User: What surface does this antibody Fv cover on tRNA(adenine(34)) deaminase from Candidatus Pelagibacterales?

Target: MPVSAIIVDPKSKKIIARAHNLSIRNKDPLAHAEILVIRKALKFLNKKRLDGMDIYCSLEPCVMCTSAIAFSQLRNIYFCAEDKASGGLINGPKLGFSKYLKYKFSFYYGFEENKFSKILVDFFKQKRK

Starting binder: VH: QVQLVQSGAEVKKPGSSVKVSCKASGYTFRYDDIEWVRQAPGQGLEWMGIIRPANGSADYNQRFKGRVTITADESTSTAYMELSSLRSEDTAVYYCARRPIRGIPAYDLWGQGTLVTVSS VL: DIVMTQTPLSLSVTPGQPASISCRSSQSFELLILLGHLHWYLQKPGQSPQLLIYEVSKRASGVPDRFSGSGSGTDFTLKISRVEAEDVGVYYCMQSLGEPRTFGQGTKLEIK

Computed backbone of the complex, before any changes:
Amino acid sequence: MPVSAIIVDPKSKKIIARAHNLSIRNKDPLAHAEILVIRKALKFLNKKRLDGMDIYCSLEPCVMCTSAIAFSQLRNIYFCAEDKASGGLINGPKLGFSKYLKYKFSFYYGFEENKFSKILVDFFKQKRK
Amino acid sequence: QVQLVQSGAEVKKPGSSVKVSCKASGYTFRYDDIEWVRQAPGQGLEWMGIIRPANGSADYNQRFKGRVTITADESTSTAYMELSSLRSEDTAVYYCARRPIRGIPAYDLWGQGTLVTVSS
Amino acid sequence: DIVMTQTPLSLSVTPGQPASISCRSSQSFELLILLGHLHWYLQKPGQSPQLLIYEVSKRASGVPDRFSGSGSGTDFTLKISRVEAEDVGVYYCMQSLGEPRTFGQGTKLEIK
């Protein structure tokens, strides 16, 4: 079940980057969609931070990815489905409610996965590269 | 039973501060955002800022940056909005509203409003 | 800031007749409409605003099906198929994608 993620700049109204899970294919346990999309967005923007930008995920981020989102200073996390077994944001250690993360973010969930998939399809159609 | 109840109307002088409270009941306060919106007499709605009670994270409309502070107290299920250096144009009804983190990405619950009158 | 422009600003409707309110954003919302950041509120006389439509077209709990929302790009519409006396008030659209969140100017609906 491939987890997908996009980063959006709400000011420019652009999808900055997208990714899906590559941990098995790349033999890299860190190659989660959220990690990959953050790295792509930073590289594309030539920046050290993603403040003011939003991330959209098909599945609740795990502990690793939730922490990475916080360190990247992303503004909002949107996700479709919670992951009761492996999630870290509202499940597990519930980092979304932690006072101990240096950089805080807002998060919201429950939007339909088919709408998220349509965003990805429309992104490919609008991409000029 | 699910409600946000705000503190009463206030009359203030220019240059002073006001702190409006917003007490939540009937749901788990810490998980959902509380956002603040004001409405000047005969005018529309203006967003002021947001707080997530569980972690104390707050953000503000830059129009008010430096004058507004939004806080929450989980032990009393109460959010607060403090506006300093009041001017006559700050006369308005101040609302708190809930934005759930699940399902509905909009204000599904509003306080009754708090009239703040700033007059010399 | 994303500016939301409503038209008309005032609307007088005979009971039982349809009504239509437009909301236009200063910035394209094609991506935003897919992400669901456009909402409508009704403020009845003397009351706090109440959620009417969220995510462009979803009715809030308890909202009659005579209310519907639609839109794409920069243009969004709230429709009331048959206006009733209880529909009197001021209707606001709101975008929640940007910070600050912004509302339209409001549309006052009155009964003729």

Reply: The heavy chain (HC) covers an aromatic patch of target Phe97, Phe107, Tyr108 and Tyr109. The light chain (LC) meets target Val8, Tyr56, Tyr78 and Ile119, along with the basic Lys13 and Arg75. All structures and binding changes here are computed, and none is confirmed by measurement. Binder residues carry HC or LC and are numbered sequentially along each chain.

User: Is this binder improved by serine in place of HC Gly103 and arginine in place of LC Gly98?

Reply: It appears not; predicted binding hardly changes. HC 103 still only grazes target Tyr109, while LC 98 trades a marginal contact with target Arg75 for one with Pro10. The parent sequence, meaning the best so far, stays.

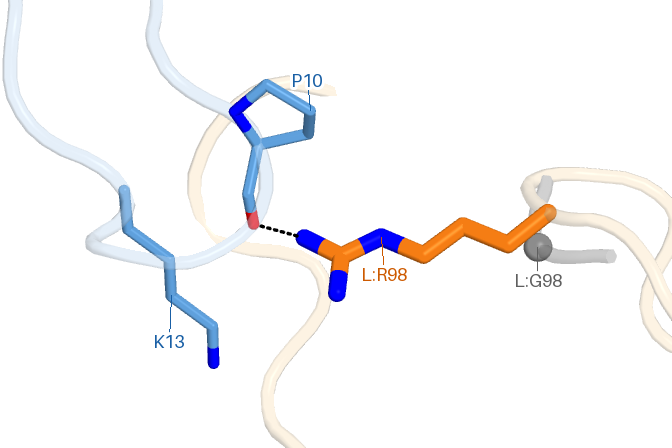
Arginine (orange) in place of LC Gly98 (gray) near target Pro10 and Lys13 (blue), with the old binder overlaid on the new pose. The close-ups each come from a single predicted structure, whose polar contacts are dashed; some don't hold up in repeat predictions, and the text doesn't count them.

User: With lysine in place of HC Arg30 and arginine in place of LC Ser28, does the binder become less sticky?

Reply: No, it is predicted to be about equally sticky, so neither is kept. HC 30 remains at the fringe of target Phe97. LC Arg28 has less contact with target Lys13 than serine does, perhaps because like charges repel.

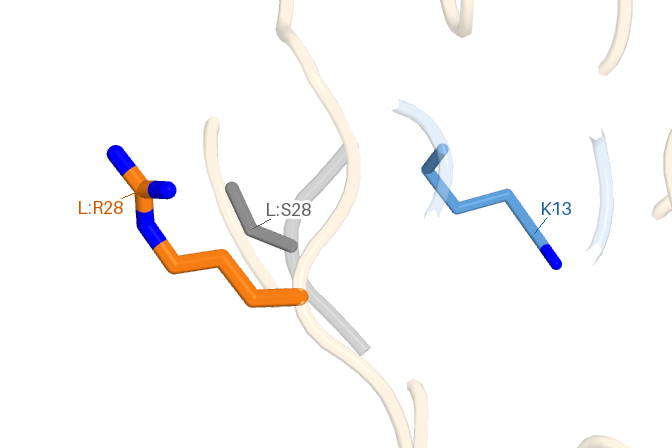
Arginine in place of LC Ser28, beside target Lys13.

User: Does the variant with lysine in place of HC Arg102 bind more tightly than the parent sequence?

Reply: No, computed binding is essentially unchanged, and arginine stays. Both long, basic side chains rest against target Tyr109, suggesting that either suits this CDR-H3 position.

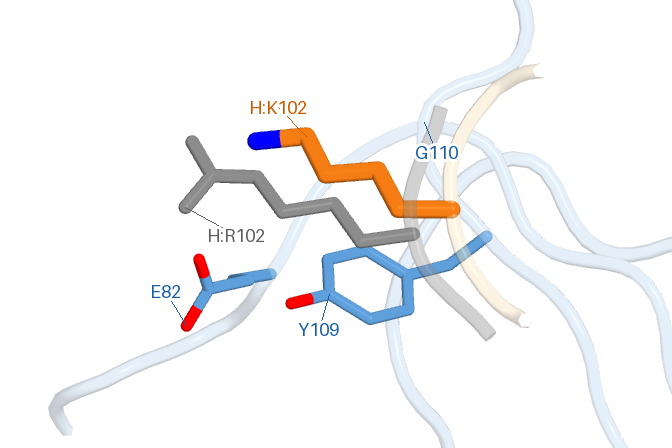
Lysine in place of HC Arg102, with target Glu82, Tyr109 and Gly110.

User: Is the binder improved by aspartate in place of LC Leu34?

Reply: It appears not; predicted binding worsens, so leucine stays. This CDR-L1 residue gives up packing against target Ile119 for a salt bridge with target Lys13. The ion pair probably fails to repay the lost hydrophobic contact, even though LC Ile33 now reaches target Ile119.

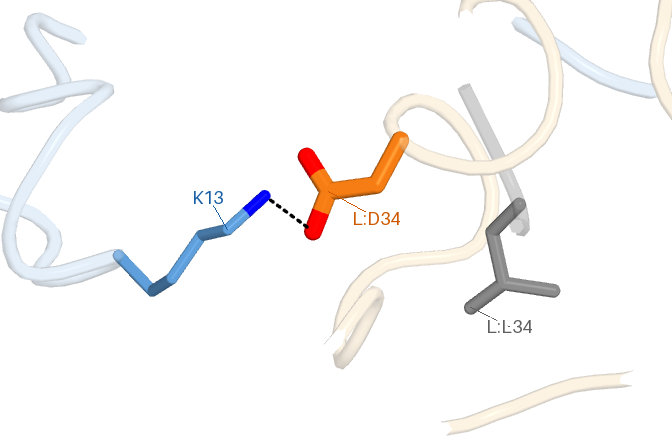
Aspartate in place of LC Leu34 near target Lys13, with the old binder overlaid on the new pose.

User: Does tyrosine in place of LC Leu97 make the binder less sticky?

Reply: No, it is about as sticky in the model. This CDR-L3 position exchanges its backbone hydrogen bond to target Arg75 for packing against target Pro10, and LC Lys58 gains a salt bridge with target Glu112. Gains and losses may cancel, and the parent sequence stands.

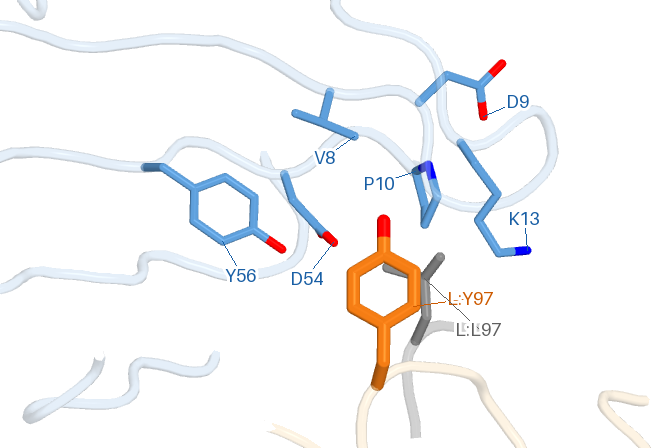
Tyrosine in place of LC Leu97, with target Pro10, Lys13 and Tyr56.

User: With arginine in place of HC Tyr31 and glutamate in place of HC Asp33, is binding tighter?

Reply: Yes, this variant is predicted to bind more tightly and becomes the parent sequence. In CDR-H1, arginine lies against target Phe97 as tyrosine does. Aspartate scarcely reaches target Tyr108, whereas glutamate packs against it and hydrogen-bonds to target Ser106 and Tyr108. HC Arg52 also gains a hydrogen bond to target Ser106. Glutamate's extra reach is a plausible explanation, but neither replacement is tested alone.

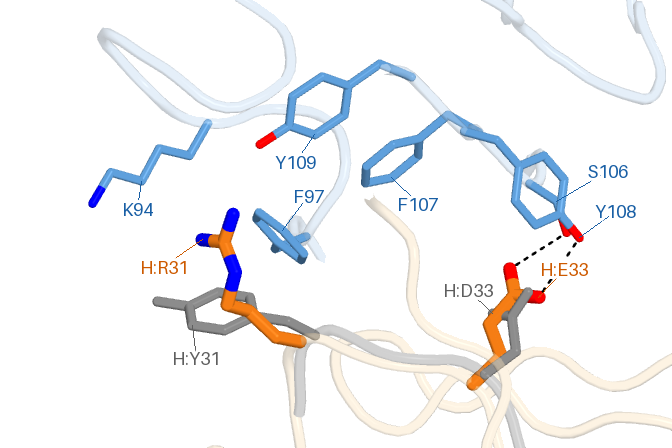
Arginine in place of HC Tyr31 and glutamate in place of HC Asp33, with target Phe97, Ser106 and Tyr108.

User: Is this binder improved by threonine in place of HC Ile101 and aspartate in place of LC Gly98?

Reply: It appears not; the prediction is much the same, and neither is retained. Threonine preserves the backbone hydrogen bond with target Tyr109 and packing with Phe107, but loses packing with Phe97 and Tyr109. Aspartate adds salt bridges to target Lys11 and Arg75, possibly offsetting that loss.

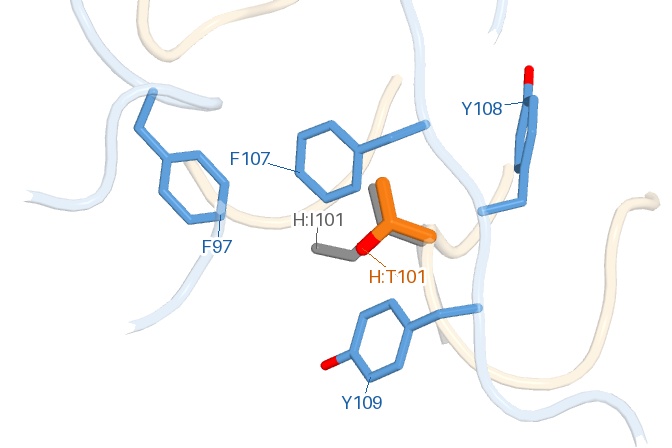
Threonine in place of HC Ile101, with target Phe97, Phe107, Tyr108 and Tyr109.

User: With leucine in place of LC His37, does the binder become less sticky?

Reply: Yes, it is predicted to be less sticky, so histidine stays. Histidine sits against target Tyr78, while leucine finds no stable partner. LC Leu35 also loses contact with target Tyr56 and Phe111, so the flat ring may help seat CDR-L1 on this aromatic surface.

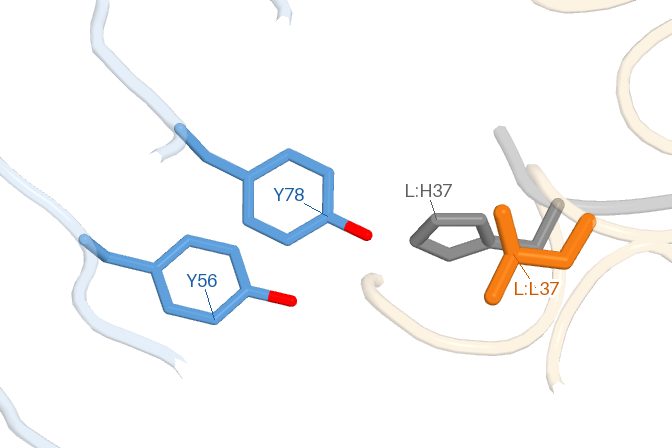
Leucine in place of LC His37, with target Tyr56 and Tyr78.

User: Does arginine in place of HC Ala54 give tighter binding than the parent sequence?

Reply: No, modelled binding is essentially unchanged, and the replacement is dropped. In CDR-H2, arginine keeps alanine's contact with target Phe97, reaches target Phe107 and hydrogen-bonds to the backbone of target Gly96. The contacts do not explain the lack of gain.

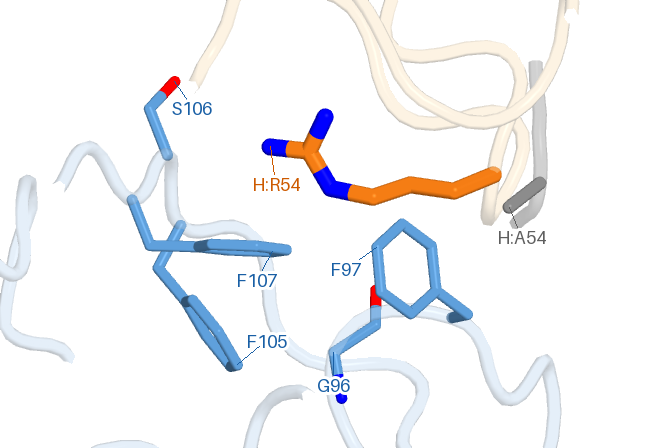
Arginine in place of HC Ala54, with target Gly96, Phe97 and Phe107.

User: Is the binder improved by tyrosine in place of HC Arg52 and asparagine in place of LC Phe29?

Reply: It appears not; predicted binding worsens sharply, and both are discarded. In the parent sequence, the arginine hydrogen-bonds to target Ser106 and the phenylalanine leans on target Lys13. The variant cannot be placed reliably on the target, so its contacts are unknown, and either replacement could be responsible.

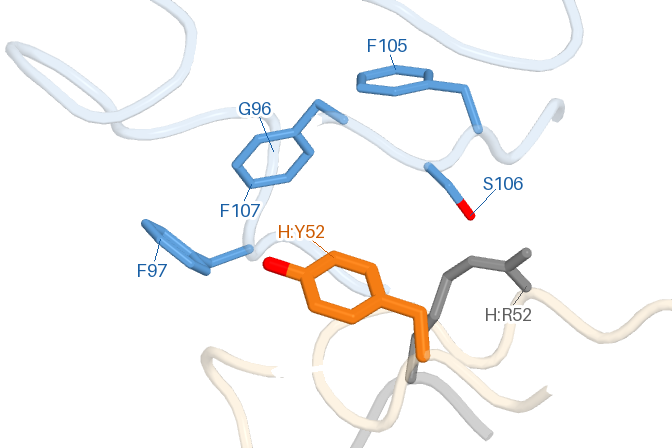
Tyrosine in place of HC Arg52, with target Phe97, Ser106 and Phe107.

User: With glutamate in place of HC Ala54 and histidine in place of HC Pro100, is the binder less sticky?

Reply: Yes, far less sticky by prediction, so the parent sequence stands. Alanine contacts target Phe97 and proline skims target Tyr108, but the variant has no trustworthy bound structure. The added charge may be unwelcome, or CDR-H3 may need proline's rigidity.

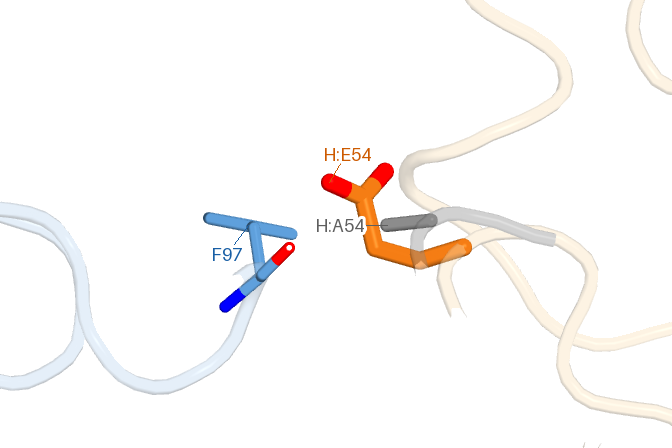
Glutamate in place of HC Ala54, near target Phe97.

User: Does the variant with aspartate in place of HC Ala54 bind more tightly?

Reply: No; computed binding is weaker, and it is set aside. Aspartate still touches target Phe97, while LC Leu35 loses target Phe111. A carboxylate probably pays to shed water beside an aromatic ring and gets little back.

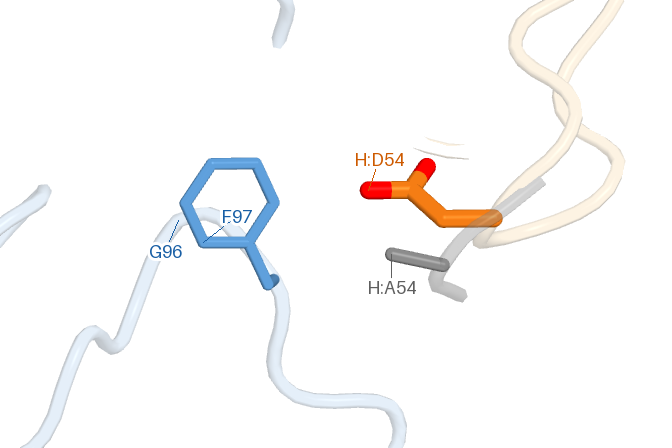
Aspartate in place of HC Ala54, with target Gly96 and Phe97.

User: Is the binder improved by isoleucine in place of LC Leu97 and tyrosine in place of LC Glu99?

Reply: It appears not; predicted binding worsens, and neither is kept. Isoleucine retains the backbone hydrogen bond to target Arg75 and adds contact with target Lys13, while tyrosine meets that arginine more fully than glutamate does. The cost may lie elsewhere: HC Gly103 loses its backbone hydrogen bond with target Tyr109, and HC Asn55 leaves target Lys99.

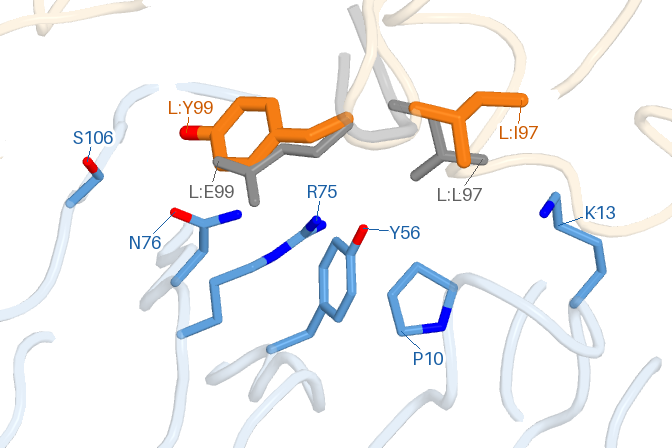
Isoleucine in place of LC Leu97 and tyrosine in place of LC Glu99, with target Pro10, Lys13 and Arg75.

User: Does tyrosine in place of HC Ala54 make the binder less sticky?

Reply: No, it is predicted to become stickier, and this is the new parent sequence. Tyrosine extends alanine's contact with target Phe97 to Phe107. HC Arg30 and HC Asn55 gain hydrogen bonds to the target backbone at Phe97 and Phe105 respectively, although HC Glu33 loses its bond to target Ser106. Arginine reaches the same rings without benefit, so an uncharged aromatic side chain probably matters more than size alone.

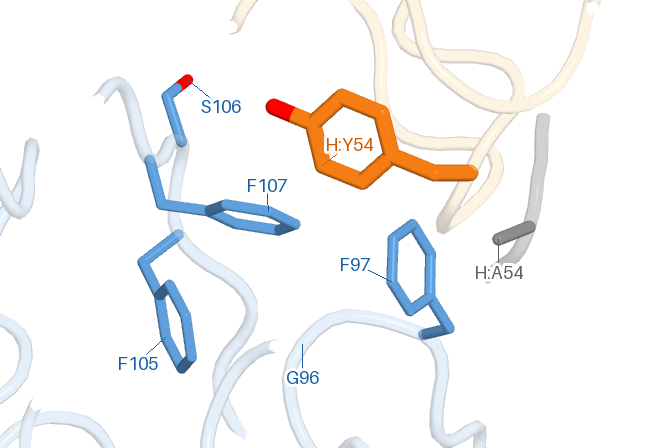
Tyrosine in place of HC Ala54, with target Phe97, Phe105 and Phe107.

User: With phenylalanine in place of LC Leu34 and alanine in place of LC Glu55, is binding tighter?

Reply: No; binding is expected to be weaker, so both are dropped. Leucine contacts target Lys13 in this parent sequence, and phenylalanine adds target Val8, but LC Leu97 loses target Pro10. Alanine removes a negative charge at the edge of target Lys115. Either the ring's bulk or the lost attraction could account for the result.

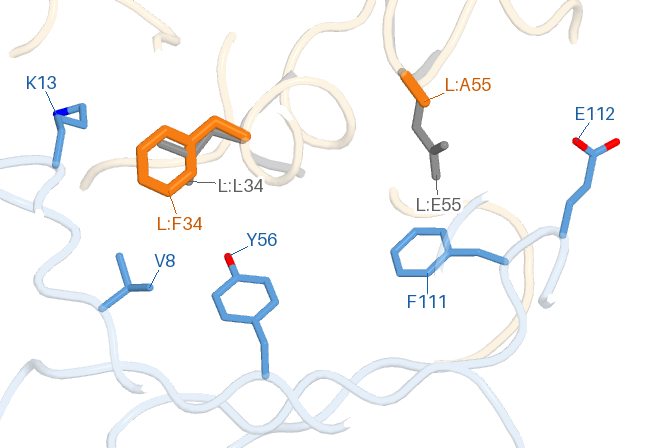
Phenylalanine in place of LC Leu34 and alanine in place of LC Glu55, with target Val8, Lys13 and Glu112.

User: Is the binder improved by serine in place of LC Leu32 and leucine in place of LC Gly98?

Reply: It appears so; predicted binding strengthens, and both carry forward. LC 32 trades packing against target Lys118 and Ile119 for side-chain and backbone hydrogen bonds to target Asp122. LC Leu98 settles against target Pro10 and Lys11, where glycine has no lasting contact. LC Leu31 also gains contacts, while LC His37 leaves target Tyr78. Serine's hydroxyl suits a carboxylate and leucine suits proline's nonpolar ring, but their contributions cannot be separated.

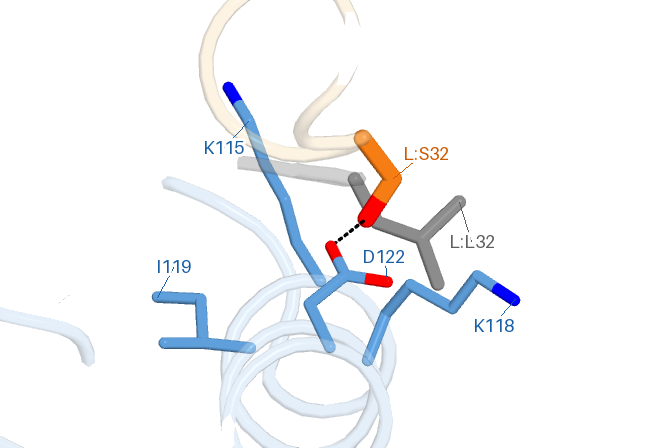
Serine in place of LC Leu32, with target Lys118, Ile119 and Asp122.

User: Which design is best overall?

Reply: That variant, which is predicted to bind far better than the start. It carries HC Arg31, HC Glu33, HC Tyr54, LC Ser32 and LC Leu98.

Final binder: VH: QVQLVQSGAEVKKPGSSVKVSCKASGYTFRRDEIEWVRQAPGQGLEWMGIIRPYNGSADYNQRFKGRVTITADESTSTAYMELSSLRSEDTAVYYCARRPIRGIPAYDLWGQGTLVTVSS VL: DIVMTQTPLSLSVTPGQPASISCRSSQSFELSILLGHLHWYLQKPGQSPQLLIYEVSKRASGVPDRFSGSGSGTDFTLKISRVEAEDVGVYYCMQSLLEPRTFGQGTKLEIK

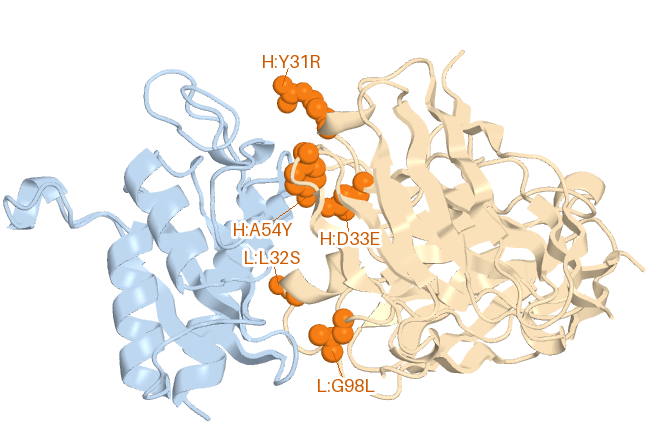
The final complex, with the target pale blue, the binder pale orange and side chains that differ from the start as orange spheres.

User: What does this target want from a binder?

Reply: The predictions favor covering target Phe97 and Phe107 with an aromatic side chain at HC 54, where tyrosine gives the only gain traced to a single replacement. Hydrophobic HC Ile101 lies along target Phe107 to Tyr109. Hydrogen bonds secure that strand: HC Glu33 to target Tyr108, HC Arg52 to target Ser106, and the backbones of HC 101 and HC 103 to target Tyr109.

On the light chain, they favor small, polar LC Ser32 beside target Asp122 together with nonpolar LC Leu98 against target Pro10, while keeping LC Leu34 and LC His37.

They disfavor aspartate at HC 54 or LC 34 and leucine at LC 37. Replacing HC Arg52, HC Pro100 or LC Phe29 looks risky, though that evidence comes only from paired replacements. Extra contacts or salt bridges alone do not ensure better predicted binding, especially when existing packing or backbone hydrogen bonds are lost.